The target was KhpA, an RNA-binding protein from Lentisphaerota, or possibly a single domain of it.

Target sequence: MIKSFFKFLTGKSGASRGVQGSSKSTGSTGSLKDLENFVDYVVRALVDYPDSVRVSSDLEKDIKVIKIDCKKEDIGKIVGKRGKTIMAIRSLVSGAAGRLREKVSVEVVD

Its site was largely helical, with aliphatic and aromatic side chains set among charged ones. The binder, an 81-residue miniprotein, met it with its first two helices.

Starting binder: GELKEVLEGVIDIVETVIKKAKNKEERRRSMERMKEYVEGFKEKVKRKIGDDDDDDDDDDEEEVEKAMKKLDKIFEEAMNN

A model of the two together, with the target as the first chain:
Amino acid sequence: MIKSFFKFLTGKSGASRGVQGSSKSTGSTGSLKDLENFVDYVVRALVDYPDSVRVSSDLEKDIKVIKIDCKKEDIGKIVGKRGKTIMAIRSLVSGAAGRLREKVSVEVVD
Amino acid sequence: GELKEVLEGVIDIVETVIKKAKNKEERRRSMERMKEYVEGFKEKVKRKIGDDDDDDDDDDEEEVEKAMKKLDKIFEEAMNN
Repeated sequence: MIKSFFKFLTGKSGASRGVQGSSKSTGSTGSLKDLENFVDYVVRALVDYPDSVRVSSDLEKDIKVIKIDCKKEDIGKIVGKRGKTIMAIRSLVSGAAGRLREKVSVEVVD
Repeated sequence: GELKEVLEGVIDIVETVIKKAKNKEERRRSMERMKEYVEGFKEKVKRKIGDDDDDDDDDDEEEVEKAMKKLDKIFEEAMNN
């Protein structure tokens, strides 16, 4: 039931009218950088060759894609059995991205 | 099913980060940062389970609760020490 779970995680956060009397919602590159740094830190903790880890992001059709590049022998450590670990990483990122009102995905470069 | 596996994956990640921390100060900073991400995740999980009146989910709510309590305990121990 991965579709149902992804739909649950990527659902739009309800528009609670929090009063933020300032219109400072343009260019939140700092927030995306925080997500990148989090992913970078987590991935380096998971792998055998942390110095080879590179995390970057790109904008693809209004979705910010965080890309993880690492040694091929470490890919299995990021993905995990049955994809359990990468799904967990995506879930953590999706929760944070929802609070930032950003659509973010995580991919491992093959 | 899949929700339980994702929760277990989150637990594995948190435990790995704790293990790899080089000193108490780095462990504390990492756990505070990790906790923010985990709390966002937990809120989404609880909305799915708790908000729906008619819940036909085949995931065991008890197993999910156990996993969340385990996460809380891991954070508490890491922050305490």

One stretch of the target supplied L35, F38, Y41, V42, A45 and L46, and another ran from R82 and K84 through A88 and L92 to R99. All structures and effects described here were computed, and none was confirmed by experiment. Each design carried several swaps in the binder and was compared with the incumbent, the best design up to that point.

The swaps I13Y, E26F and V38F were predicted to destabilize the complex severely. No reliable binding arrangement emerged, so only the old contacts could be read. On helix 1, I13 had nestled against target V42, T85 and A88, whereas E26 and V38 had been marginal. Tyrosine may have been too bulky there, although the phenylalanines could have shared the blame.

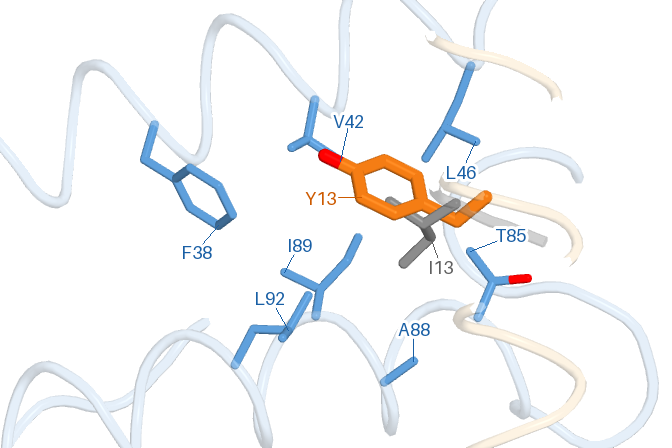
I13Y laid onto the earlier pose near target V42, T85 and A88, with the old side chain gray, the new one orange and target residues blue. In every panel, a dashed line is a polar contact in that particular model; the text goes by what most predictions agree on, which may be fewer bonds.

With E2I, L3I and E26D, the binder's modelled hold was neither appreciably tighter nor looser. The new isoleucine at position 2 met target I2 and F5, position 3 stayed out of contact, and D26 gave up a faint touch on target Y41. Added nonpolar contact near the target's N-terminus brought no net benefit.

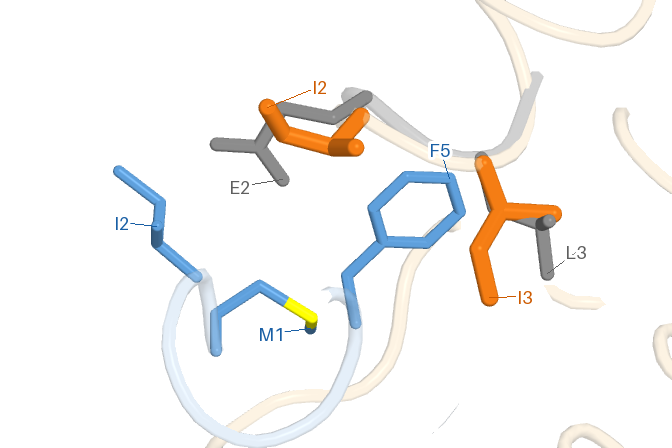
E2I and L3I beside target M1, I2 and F5.

For the design bearing L3S, D12N, I13V and E26L, predicted binding was on par with the incumbent's. N12 lost the salt bridge to target K84, the shorter V13 only grazed isoleucine's former partners, and L26 found target F5. The pose shifted, and binder E5 parted from target R82. Neither salt bridge seemed indispensable, though the new contact may have compensated.

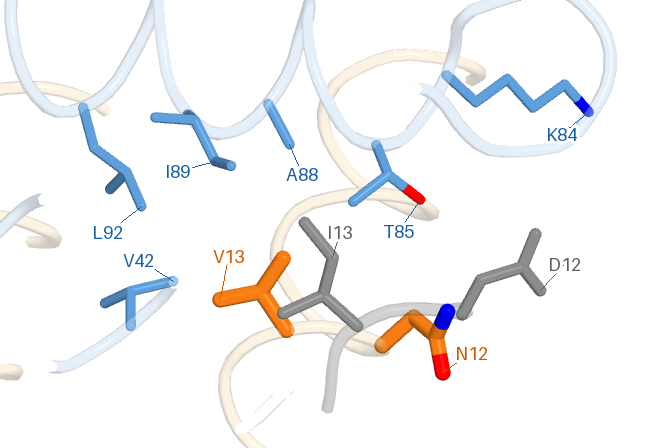
I13V and D12N with target V42, K84, T85 and A88.

Together, G9R, D12Y, E39K and K44I left the computed stability of the complex about unchanged. R9 lay along target K84 and hydrogen-bonded to target T85, Y12 traded its salt bridge for packing against target L46, and I44 reached target F5 and G95. Losses elsewhere, including the hydrogen bond from binder S30 to target Y41, perhaps cancelled these gains.

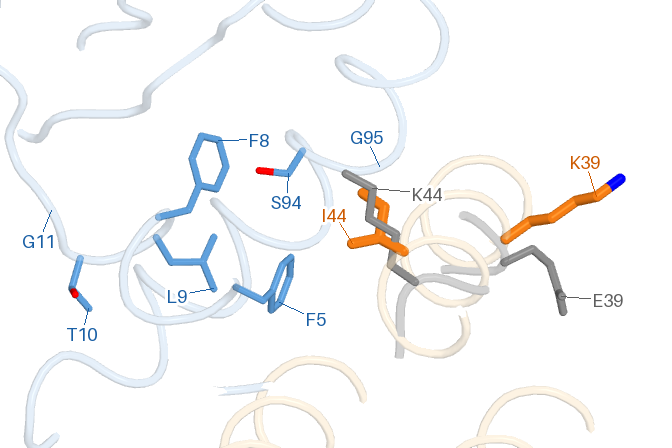
K44I and E39K with target F5, S94 and G95.

The effect of G9Y, K20L, M34K and K48D was a far looser predicted hold, with no dependable pose. K20 had hydrogen-bonded to the backbone of target A45, which a leucine side chain cannot do. M34 had rested on target F38, where a charge could be costly to bury, and tyrosine added bulk near target A88. Any of these might have mattered.

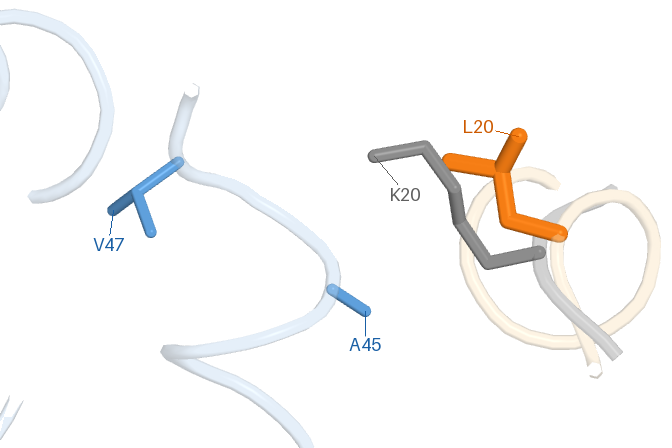
K20L laid onto the earlier pose beside target A45 and V47.

The design with E2L, E39Q and K44R was expected to bind about as well as the incumbent. L2 settled against target M87, and R44 leaned on target G95 while donating a hydrogen bond to the backbone of target S91. In exchange, the bridge from binder E5 to target R82 disappeared, as did position 39's faint contact with target R99.

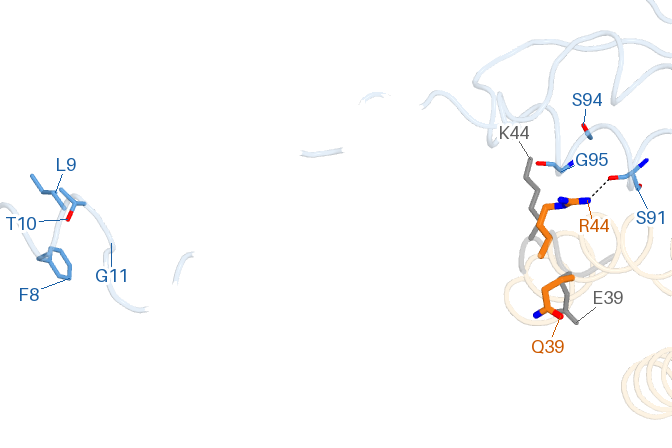
K44R and E39Q with target S91, S94 and G95.

E8D, G9W, K20F and E43Q greatly destabilized the modelled complex. W9 covered target K84 and A88, and F20 lay against target A45 and L46, but lysine's hydrogen bond was gone, the pose moved, and binder E5 lost target R82. The added aromatic surface apparently could not make up for the disturbed polar pairings.

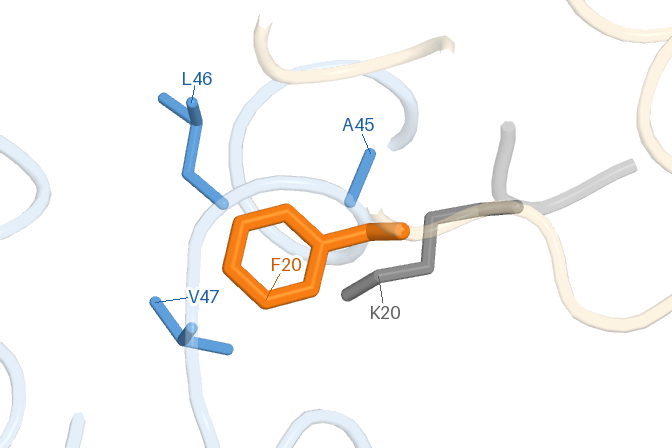
K20F beside target A45, L46 and V47.

After V10L, S30R, Y37F and V38I, the predicted hold was looser. L10 kept valine's partners, but R30 made no hydrogen bond to target Y41, and neither F37 nor I38 reached target L92. In the shifted pose, binder I13 left target A88 and binder M34 left target F38. Even mostly conservative swaps could unsettle packing along both helices.

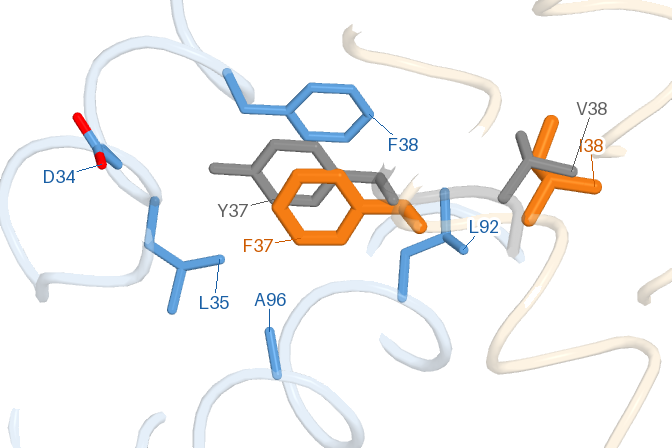
Y37F and V38I with target L35, F38, L92 and A96.

In the V6F, Y37V and V38Y design, computed binding was much weaker than the incumbent's. Y37 had spanned target L35, F38, L92 and A96, of which valine retained only L92. F6 gained packing on target F5, A88 and S91, while Y38 found no lasting partner. Removing the broad ring at 37 was a plausible cause, though binder V10 and S30 also lost interactions.

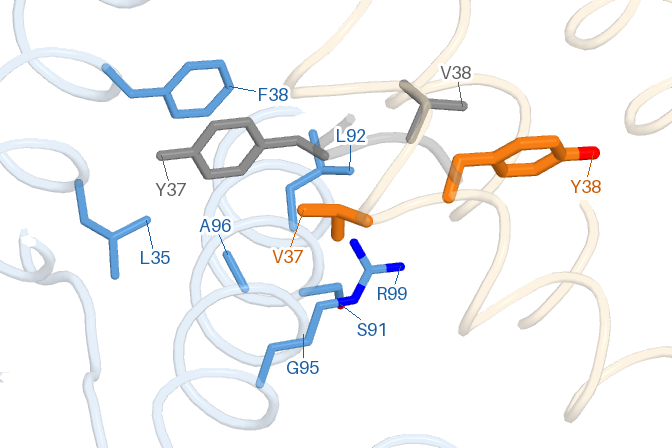
Y37V and V38Y with target L35, F38, L92 and A96.

E39Q, E43Y and K48M left the complex's predicted stability essentially as it was. Both glutamates had only brushed target R99, and their replacements made no steady contact. M48 met target F5, and helix 1 picked up packing on target V42, K84 and L92. The contacts did not explain why these additions yielded nothing.

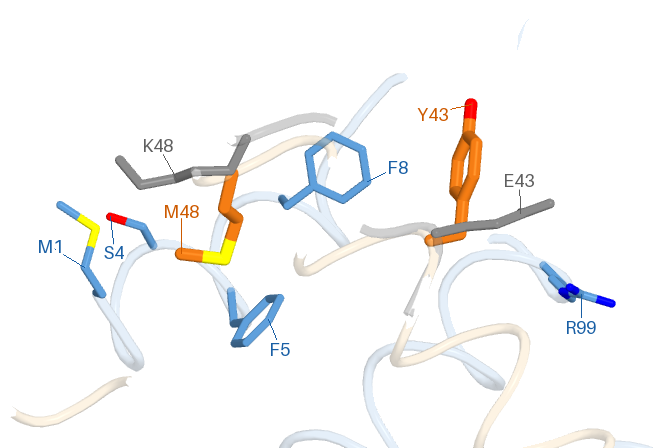
K48M and E43Y with target F5, F8 and R99.

With E2R, I13E and K44A, the modelled hold became far looser. The binder adopted a different pose, in which E13 paired with target R99 and R2 lay against target Y41, R44 and A45. A carboxylate probably suited isoleucine's largely nonpolar seat poorly, and the new salt bridge came with the loss of the original arrangement.

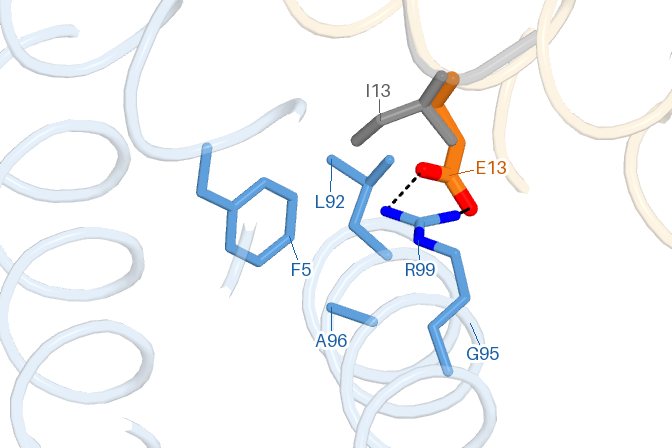
I13E with target L92, A96 and R99, the old binder laid onto the new pose.

The design carrying V6L, V10I and I13P was predicted to bind far more weakly than the incumbent. L6 packed against target M87 and I10 retained target A88 and L92, but P13 kept only target T85, and binder E5 lost its salt bridge. Proline offers less reach than isoleucine and, lacking an amide hydrogen, may also have distorted helix 1.

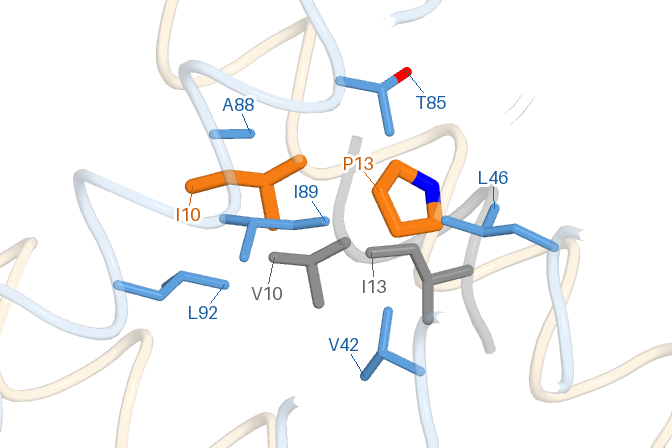
I13P and V10I with target V42, T85, A88 and L92.

S30G, G40P and D72S stabilized the predicted complex, and this design became the incumbent. G30 surrendered serine's hydrogen bond to target Y41, yet binder R33 and M34 now packed on that ring, and M34 also reached target V42. Neither P40 nor S72, on helix 3, steadily touched the target. Trimming position 30 may have let helix 2 settle closer, but no swap was tested alone.

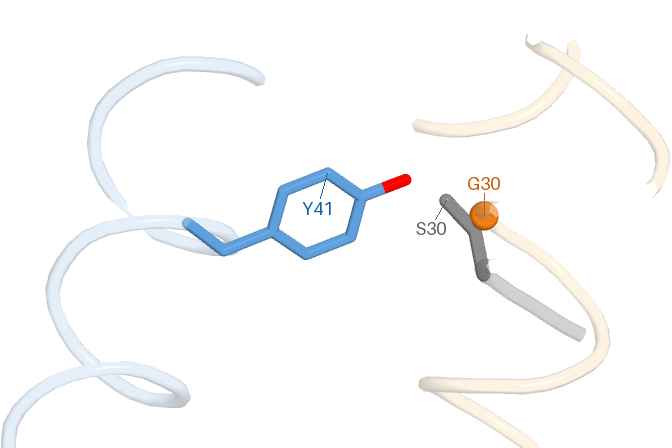
S30G beside target Y41.

On this background, I13H, K20Q and Y37F made the computed hold far looser, and no trustworthy pose remained. Histidine put a polar ring in isoleucine's seat, and glutamine replaced the lysine bonded to target A45. Phenylalanine lacked the hydroxyl of Y37, which in the incumbent hydrogen-bonded to the backbone of target D34. Their separate costs could not be resolved.

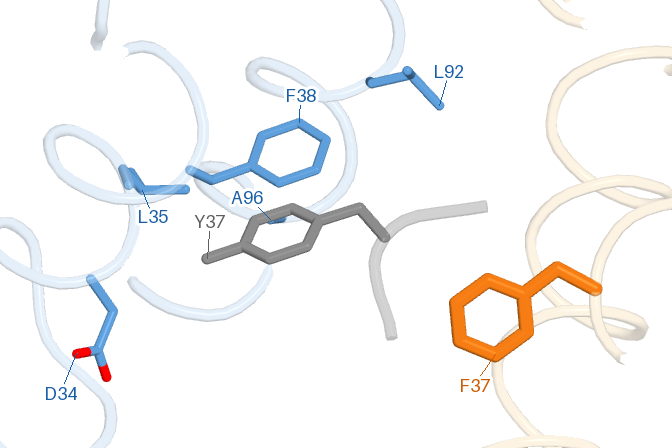
Y37F laid onto the earlier pose near target D34, L35, F38 and A96.

For E8G, G30T, P40Q and D57N, predicted binding was stronger than the incumbent's, and all four swaps were carried forward. T30 both packed on target Y41 and hydrogen-bonded to it, as befits a side chain with a methyl and a hydroxyl. Q40 extended to target A96 and R99. As the pose shifted, binder E26 also bonded to target Y41, while binder I13 and V17 gained target I89 and V42, respectively. These gains apparently outweighed the loss of E8's salt bridge to target K84 and of the packing recently acquired by binder R33 and M34.

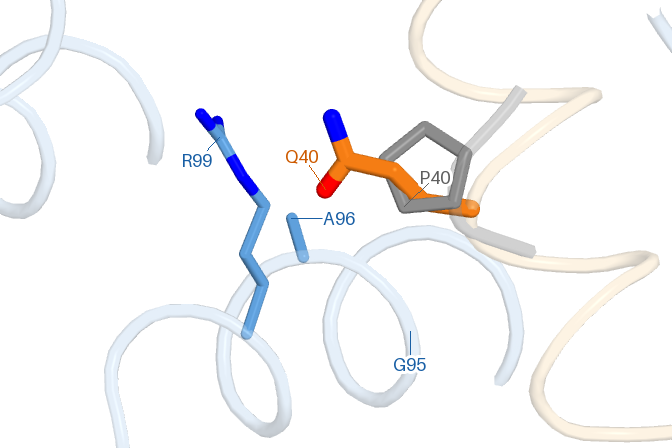
P40Q with target G95, A96 and R99, the old binder laid onto the new pose.

R33H, K35Q, Y37W and F75Y destabilized the modelled complex relative to this new incumbent. W37 kept tyrosine's partners and added target D34, but H33 lost target F38, and positions 35 and 75 remained out of contact. The binder shifted, losing the hydrogen bonds from its K20 and E26. The larger indole may have displaced it, or the shorter histidine may have withdrawn support.

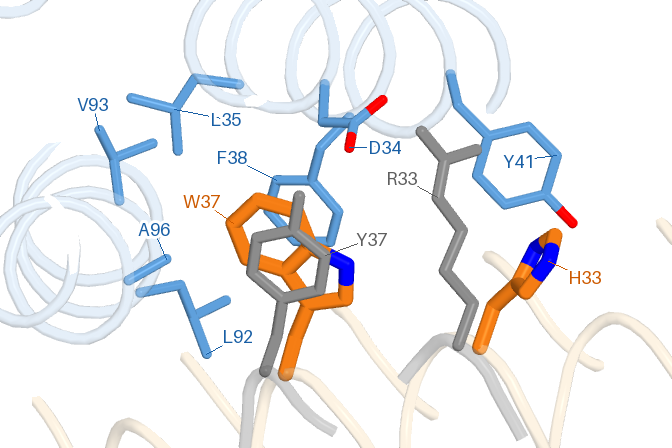
Y37W and R33H with target D34, L35, F38 and A96.

The swaps G8E, K35A and Q40P loosened the predicted hold. E8 merely grazed target K84, and P40 touched target G95 in place of A96. Binder Y37 regained its bond to target D34, but binder K20 and E26 lost their hydrogen bonds and K44 its packing on target S94. Proline had earlier belonged to an improved design, so it was perhaps tolerable here but less suitable than glutamine.

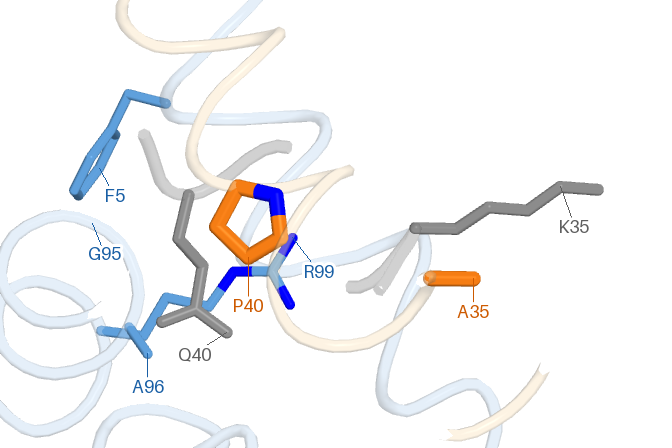
Q40P and K35A with target G95, A96 and R99.

The T16E, K20P, R33Y and Q40R design was expected to bind more weakly than the incumbent. E16 retained target L46, Y33 met target F38 and Y41, and R40 lay on target G95 and A96, no longer touching the like-charged R99. P20 lost target A45 altogether. That loss, with the broken bond between binder E26 and target Y41, may have outweighed the extra aromatic contact.

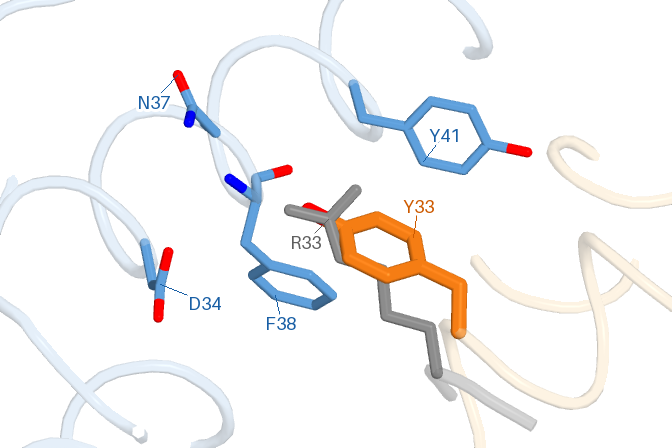
R33Y with target N37, F38 and Y41.

Y37I, E39D, Q40S and F41Y were computed to destabilize the complex. I37 exchanged target L35 for L92, S40 hydrogen-bonded to target R99 but fell short of target A96, and Y41 on the binder kept phenylalanine's partners. The shorter side chains at 37 and 40 probably covered this surface less well, despite the new bond.

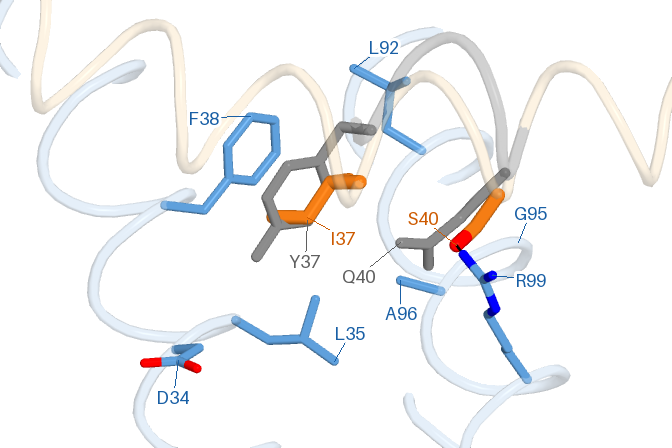
Y37I and Q40S with target L35, F38, A96 and R99.

The best design overall was therefore the one produced by E8G, G30T, P40Q and D57N. It differed from the start by E8G, S30T, G40Q, D57N and D72S, had a confidently modelled interface, and was predicted to bind better than the starting binder.

Final binder: GELKEVLGGVIDIVETVIKKAKNKEERRRTMERMKEYVEQFKEKVKRKIGDDDDDDNDDDEEEVEKAMKKLSKIFEEAMNN

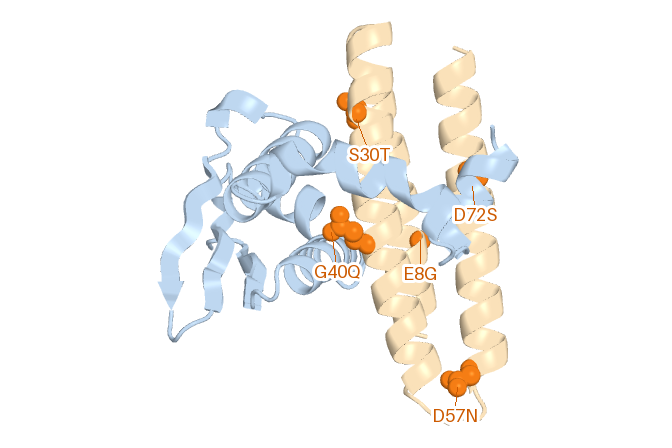
The final complex, with the target pale blue, the binder pale orange and side chains that differ from the start as orange spheres.

The predictions favored a nonpolar center held between polar contacts, although every lesson came from combined swaps. On binder helix 1, that meant aliphatic V10, I13 and V17 against target V42, A88, I89 and L92, with T16 on target L46 and K20 bonding to the backbone of target A45. On helix 2, it meant R33, M34 and Y37 around target F38, and F41 on target S91 and L92. The best design added hydrogen bonds from T30 and E26 to target Y41, a glutamine at 40 long enough to reach target A96 and R99, and a bond from K44 to target S94.

The predictions disfavored every design that replaced binder K20 or Y37, put a large aromatic at 9, or gave position 13 an aromatic, a charge or a proline; only valine was tolerated there in place of isoleucine. The salt bridges to target R82 and K84 appeared negotiable, and reaching for target F5 never accompanied an improvement. Modelled binding improved when the central side chains were preserved and the positions around them were adjusted.